# Mutating a minibinder against a Streptomyces DUF4326 protein

The target is a DUF4326 domain-containing protein from Streptomyces, and the binder is a helical minibinder of 63 residues. All structures and outcomes described here are computed predictions, not laboratory measurements.

Target sequence: MTSRIQRRRTSGWRKPDNCVIVSRPSRFGNPFTIKDAVEAEWSNPHSVCAEMYSEWLRVGTEGGWFNETYRIGKQVFDRRRILADLHLLRGKDLACTCPLPAPGQPDHCHAAVLLQLANQPA

Starting design: LKEFLKLFPNMFEAVKFLKKQLKEAGMDKEFRRIMNDGKLSPKETFVAAFKLYLRVMKKKKLQ

Computed backbone of the complex, before any changes:
């Protein structure tokens, strides 16, 4: 069973065994940033960013809504690389800095998108 | 619509442009209503904001 882990940026936090950090600067990071969503005045920025990540990976450039790559600072996020490397995340817990949802509530984090995609039945 | 999106690095930057244009045209309240609509997907929200922008630009051109 795999789960979403909250990564802390404090010096005392340690990555658990069998865990992959998927927040930026990981190649699996979300190029649809919370900062940009807030600046664009989305009222639900975490949900929007996670949905954009999910749709980007699912649809790609079909329909003209997304590019294959996005640059954030010096880093380029590449849809095709993420999809090709999803198998590396199968069976792993995935860590991101986003707060964990309350029990029974949706997790508005791109790590939840990756958990679903990486662990899909064949 | 898609030709408009190509002018920007991503959809969030396109929305920021629409925000600026609509605020300068006095349509800030209408823009915020669109962005705060709880029933629209991110794509639908962008389309609604873009359509408002087109209406405002068309009206200014006719004045």
């Amino acid at each position: 069973m795999t789960s979403r882990i909250q990564r802390r940026r404090t010096s005392g936090w340690r990555k658990p065994d069998n865990c992959v950090i998927v927040s930026r600067p990981s190649r699996f990071g979300n190029p649809f940033t919370i900062k940009d969503a807030v600046e664009a005045e989305w009222s639900n920025p975490h949900s929007v960013c996670a949905e954009m990540y999910s749709e980007w990976l699912r649809v790609g450039t079909e329909g003209g809504w997304f590019n294959e790559t996005y640059r954030i600072g010096k880093q380029v996020f590449d849809r095709r690389r993420i999809l090709a490397d999803l198998h590396l995340l199968r069976g792993k817990d995935l860590a991101c800095t986003c707060p964990l949802p309350a029990p029974g509530q949706p997790d508005h984090c791109h790590a939840a998108v990756l958990l679903q995609l990486a662990n899909q039945p064949a | 619509l898609k030709e408009f999106l190509k002018l920007f690095p991503n959809m969030f930057e396109a929305v920021k442009f629409l925000k600026k244009q609509l605020k300068e045209a006095g349509m800030d309240k209408e823009f915020r209503r669109i962005m705060n609509d709880g029933k629209l997907s991110p794509k639908e929200t962008f389309v609604a904001a873009f359509k408002l922008y087109l209406r405002v630009m068309k009206k200014k051109k006719l004045q």

Binder helix 2 lays F12 against a largely hydrophobic target patch that includes F32, W42, V48 and M52, while binder K16 and K19 form salt bridges along the target's acidic D36, E39 and E41. From helix 3, binder M35 rests on target E41 and W42. Binder L1, L5, M11, K43, F46 and V47 gather around W65 in a target loop.

Each mutant is built on and compared with the working design, the best so far. Mutations always refer to the binder.

1. N36A with A49V is expected to give a stronger binder. In helix 3, N36 rests against target S43, which alanine only grazes. Position 49, in helix 4, makes no lasting target contact with either side chain. Alanine may favor the helix and valine may improve internal packing, but their effects cannot be separated. Both enter the working design.

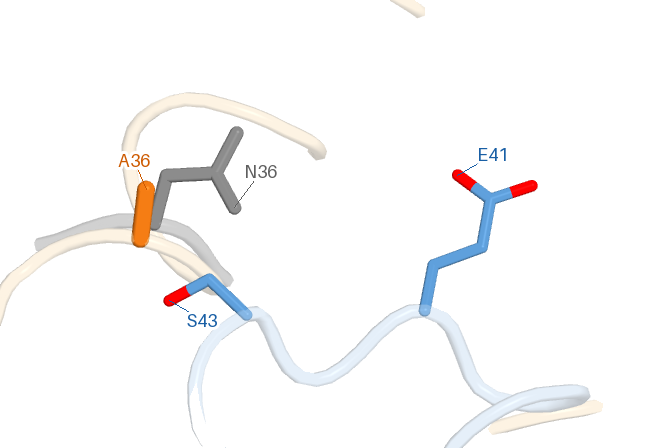
N36A near target E41 and S43, with the old side chain in gray, the new one in orange and target residues in blue. Only one of the repeated predictions is pictured each time, with dashes for its possible hydrogen bonds; the text goes by what most predictions agree on, which may be fewer bonds.

2. K2L is also predicted to strengthen binding. In helix 1, leucine keeps lysine's packing against target G64 and W65 but gives up a hydrogen bond to the target's G63 backbone. Binder K43 also loses its salt bridge to target E55. A nonpolar neighbor for the tryptophan seems to outweigh these polar losses, and K2L is kept.

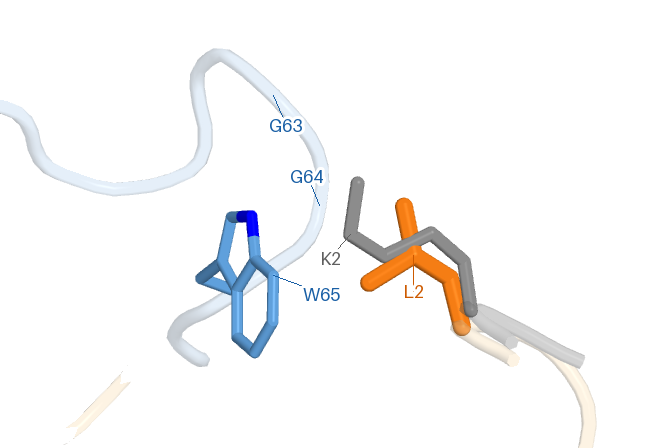
K2L beside target G63, G64 and W65.

3. The K16Y, K43F mutant is expected to be a weaker binder. Tyrosine touches only target E39, forfeiting the salt bridges to D36 and E39. Phenylalanine adds target M52 and E55 to its contacts, while binder V47 leaves target W65. Lost charge pairing is a plausible cause, though either mutation could be responsible. Neither is kept.

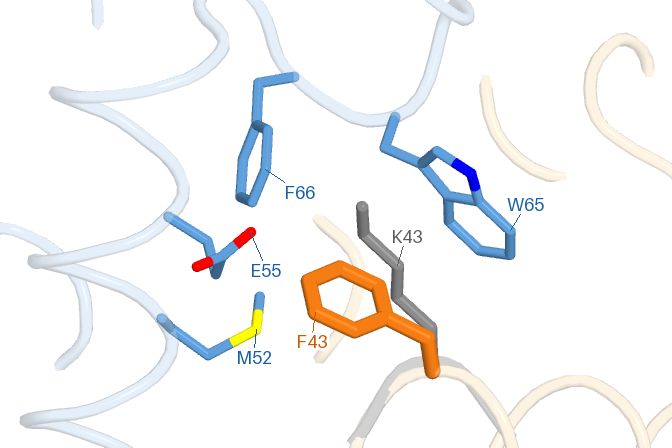
K43F with target M52, E55, W65 and F66.

4. F12V weakens predicted binding. Valine still meets target D36, W42 and M52 but no longer reaches F32, A37, V48 or C49. It is probably too short to cover this hydrophobic patch, so F12 stays.

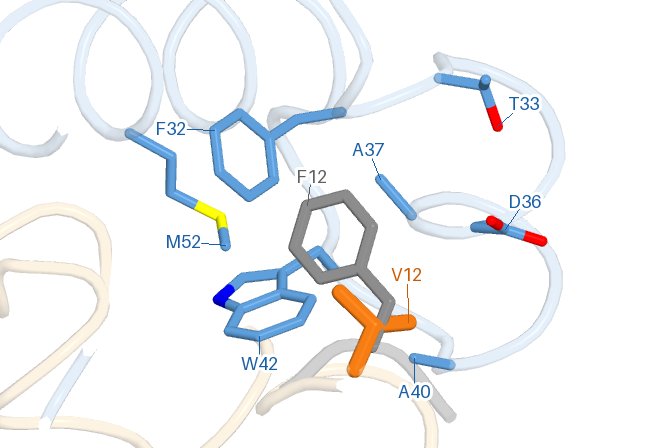
F12V among target F32, T33, D36, A37, A40, W42 and M52.

5. With E13D, binding is expected to stay about the same. Both side chains put a negative charge near target D36, so any repulsion presumably persists. Binder N10 gains contact with target F32 to no evident benefit, and the working design keeps E13.

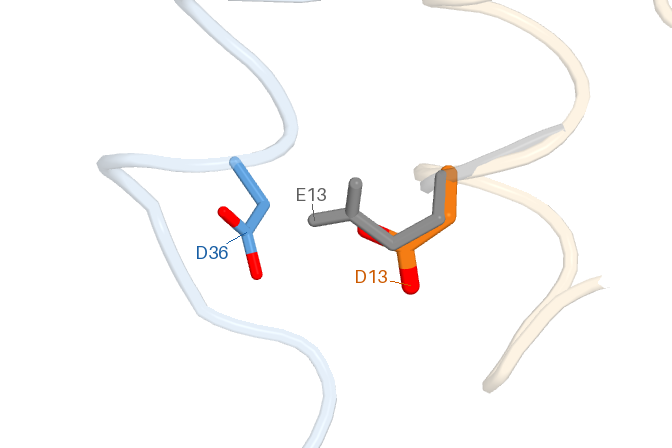
E13D next to target D36.

6. M11W is expected to make a much weaker binder. Methionine, in helix 2, lies against target W42, M52 and W65. Tryptophan trades W42 for F66 and hydrogen bonds to the W65 backbone, while binder K43 loses target F66. The rigid ring may fit poorly where a flexible chain can adapt, and the mutation is dropped.

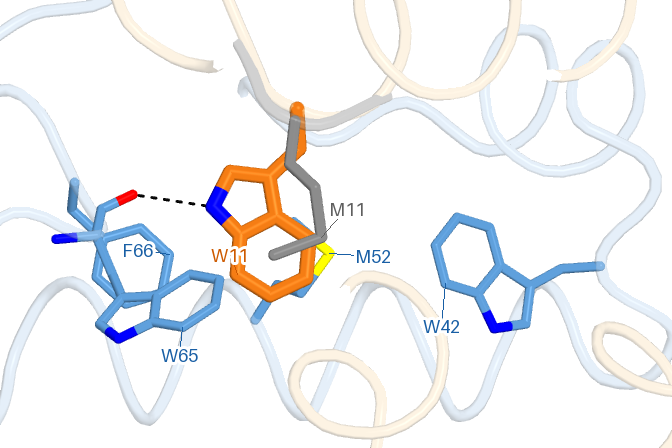
M11W with target W42, M52, W65 and F66.

7. For P42L, the prediction is a weaker binder. Leucine retains proline's contacts with target V48, E51 and M52 and adds W42, but neighboring binder K43 loses target F66. Proline's constrained backbone may help position the start of helix 4, which extra packing would not replace. P42 remains.

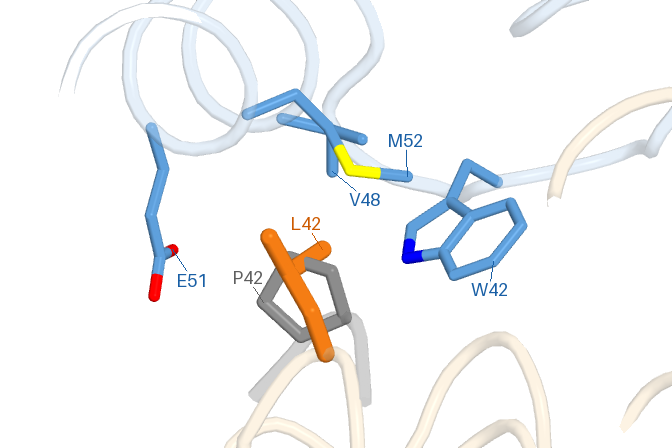
P42L against target W42, V48, E51 and M52.

8. The F12W mutant is expected to bind far more weakly. Tryptophan keeps most of phenylalanine's contacts and adds a hydrogen bond to the target's T33 backbone, but loses target C49, and binder V15 parts from target W42. These modest shifts hardly explain so large a drop, though the bigger ring may crowd the site. It is not kept.

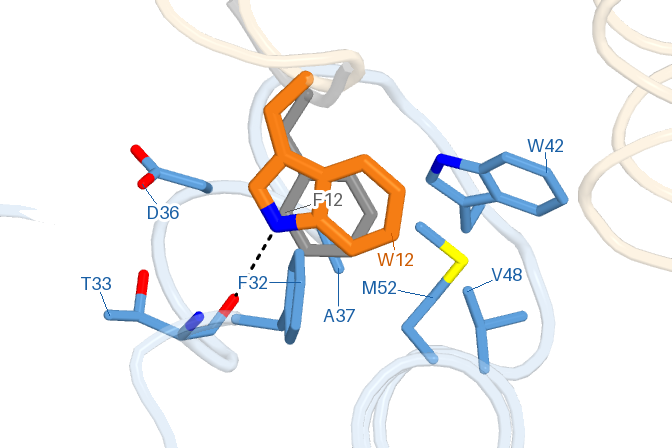
F12W among target F32, T33, D36, A37, W42, V48 and M52.

9. Combining L2K with V15M lowers predicted affinity. The restored lysine touches target G63 and G64, without leucine's contact with W65. Methionine at 15 meets target A40 and W42 as valine does. Binder K43 regains its salt bridge to target E55, while binder M35 loses target E41. Mutant 2 suggests that the reversion contributes, leaving the effect of V15M unknown. Both are set aside.

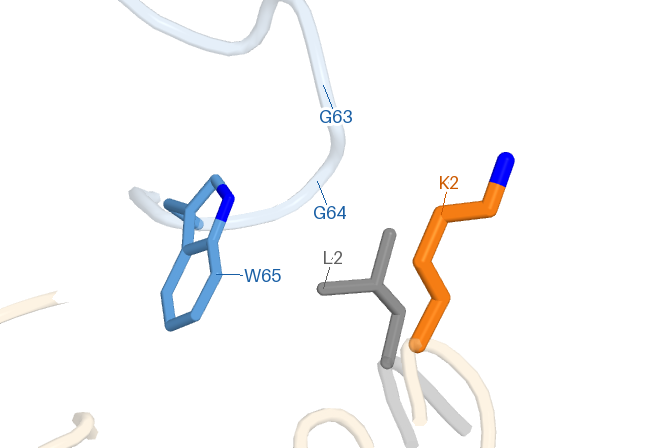
L2K beside target G63, G64 and W65.

10. F12S is expected to yield a weaker binder. Serine touches target D36 and hydrogen bonds to W42, but the ring's broad hydrophobic packing disappears. The polar bond apparently cannot make up for that buried surface, so phenylalanine is retained.

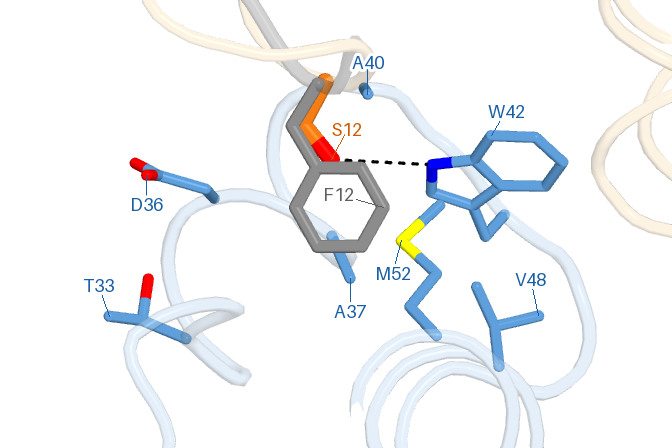
F12S among target T33, D36, A37, A40, W42, V48 and M52.

11. F12L leaves predicted binding about level. Leucine loses target A37, V48 and C49 but holds D36, W42, M52 and, unlike valine, F32. This suggests that the site needs a hydrophobic side chain with enough reach and less bulk than tryptophan, though not necessarily an aromatic one. With no gain, F12 stays.

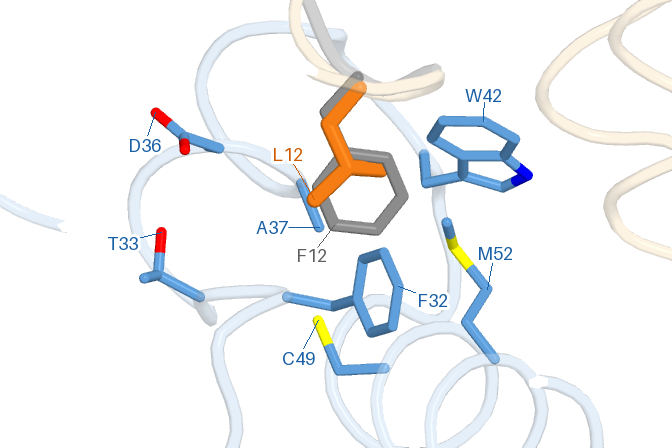
F12L among target F32, T33, D36, A37, W42, C49 and M52.

12. M35R together with A36N is expected to produce a much weaker binder. In the working design, M35 lies against target E41 and W42 and its backbone hydrogen bonds to S43, which binder A36 just brushes. The mutant cannot be placed reliably on the target, so its contacts offer no explanation. A charge beside target W42 may be costly, but neither mutation is tested alone. Both are discarded.

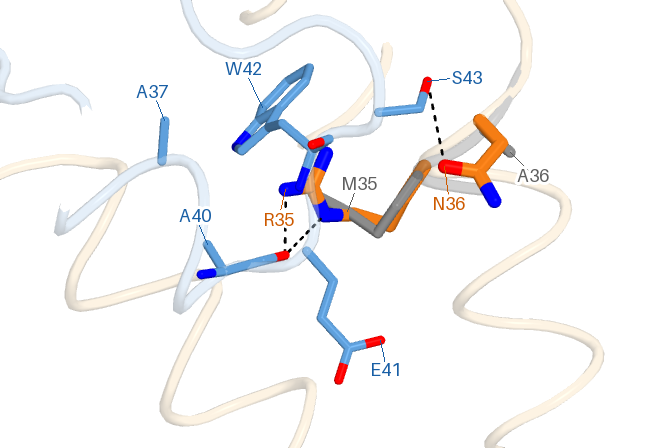
M35R and A36N with target A37, A40, E41, W42 and S43.

13. L1M is expected to produce a much stronger binder. Both leucine and methionine at the binder's N-terminus rest on target W65, so the contacts do not explain the size of the gain. Methionine's flexible, sulfur-containing chain may settle more closely on the aromatic ring. L1M joins the working design.

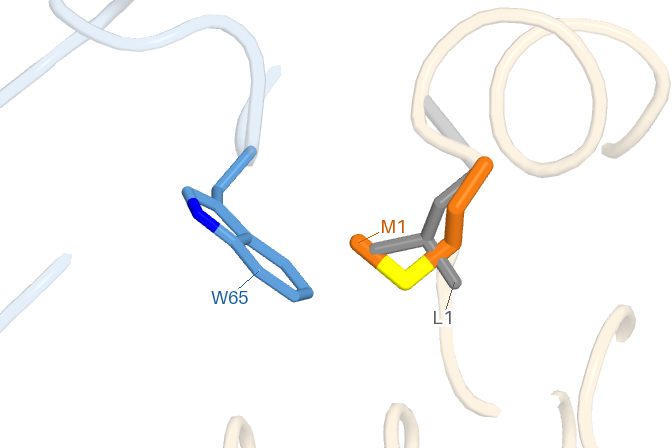
L1M next to target W65.

14. K19R makes little difference to predicted affinity. Like lysine, arginine hydrogen bonds to the target's E39 backbone and lies along E41, forming a salt bridge with it. Either long, positive side chain seems to suit this acidic spot, and K19 is retained.

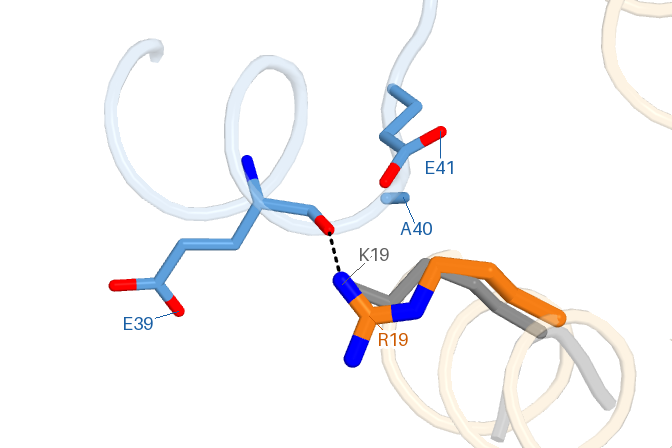
K19R with target E39, A40 and E41.

15. The K61G mutant is expected to bind about as well as the working design. Near the end of helix 4, neither residue makes sustained contact with the target. The salt bridge from binder K43 to target E55 returns without apparent benefit, and the mutation is not carried forward.

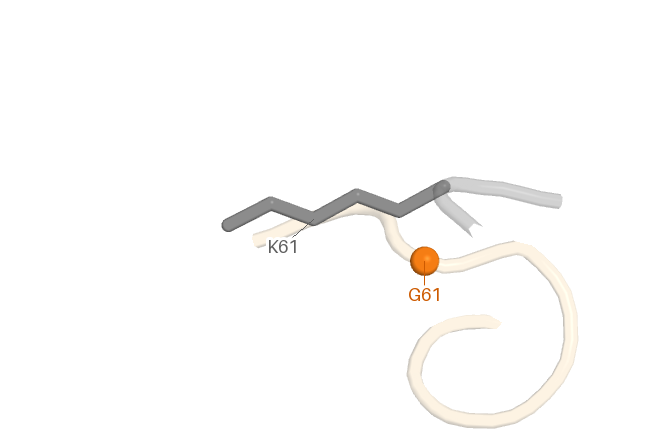
K61G, with no target residue close enough to be drawn.

16. After Q21K, modelled binding is essentially unchanged. Although position 21 belongs to helix 2, neither glutamine nor lysine engages the target steadily, so the added charge presumably finds no partner there. Q21 stays.

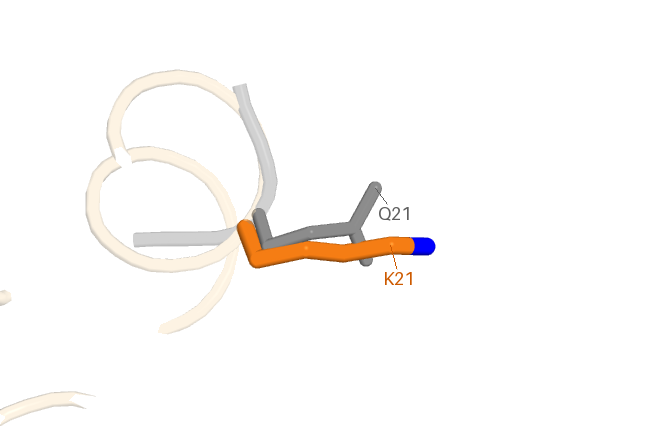
Q21K, with no target residue near enough to show.

17. Pairing K19I with P42M is expected to give a weaker binder. Isoleucine touches target A40 and E41 but loses the E41 salt bridge and the hydrogen bond to the E39 backbone. Methionine adds contacts with target E55 and F66, and its backbone hydrogen bonds to E51, while binder K43 pairs with target E55 but nears the positive target R58. Losing either the charge or the proline could account for the result, and neither mutation is kept.

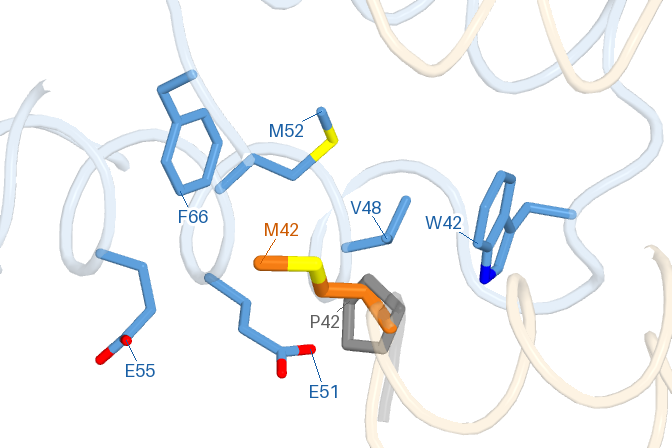
P42M with target W42, V48, E51, M52, E55 and F66.

18. E13N is predicted to leave binding much as it is. Asparagine removes the negative charge near target D36 and only skims that residue. Binder N10 gains target F32, while binder K16 stops packing against target D36. The repulsion may be minor, or its relief offset by these shifts. E13 remains.

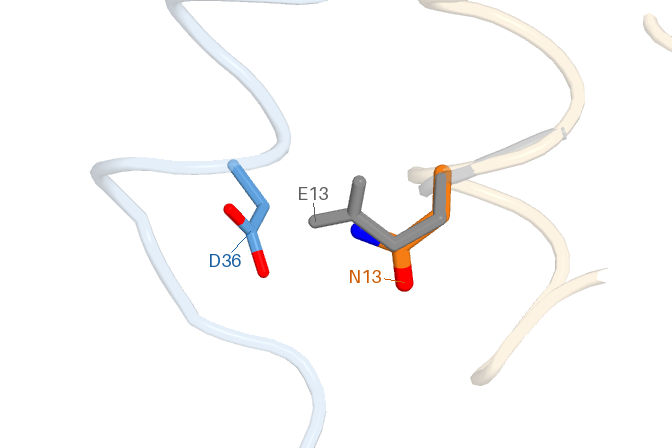
E13N next to target D36.

The best design overall is mutant 13, which carries L1M, K2L, N36A and A49V. It is expected to be a much stronger binder than the starting design, and its interface is modelled with confidence.

Final design: MLEFLKLFPNMFEAVKFLKKQLKEAGMDKEFRRIMADGKLSPKETFVAVFKLYLRVMKKKKLQ

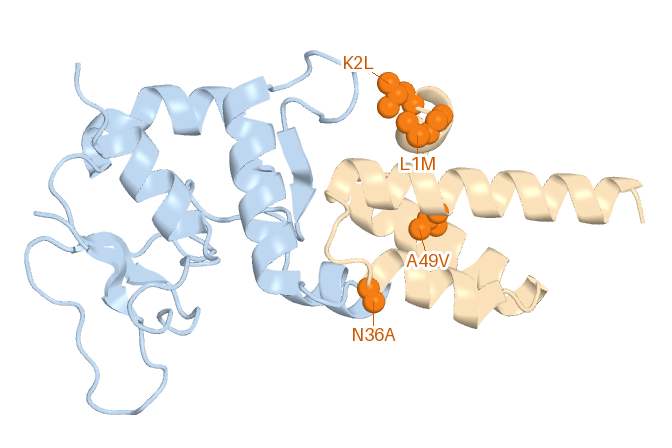
The final complex, with the target in pale blue, the binder in pale orange and side chains that differ from the start as orange spheres.

Against this target, the predictions favor nonpolar side chains around target W65, especially methionine at binder position 1 and leucine at 2, with methionine preferred to tryptophan at 11. The target patch around F32, W42 and M52 is best served by phenylalanine or leucine at binder position 12. Along the target's acidic D36, E39 and E41, the favored designs keep lysine at binder position 16 and lysine or arginine at 19, although these charges are removed only in double mutants. They also retain binder P42, along with M35, A36 and V49, whose individual contributions are unresolved.

The predictions argue against small or oversized residues at binder position 12 and against replacing P42 with a larger hydrophobic residue, while the changes tried at 13, 21 and 61 matter little. An added hydrogen bond or contact does not by itself improve predicted binding, which appears to depend more on how well a side chain fits its site.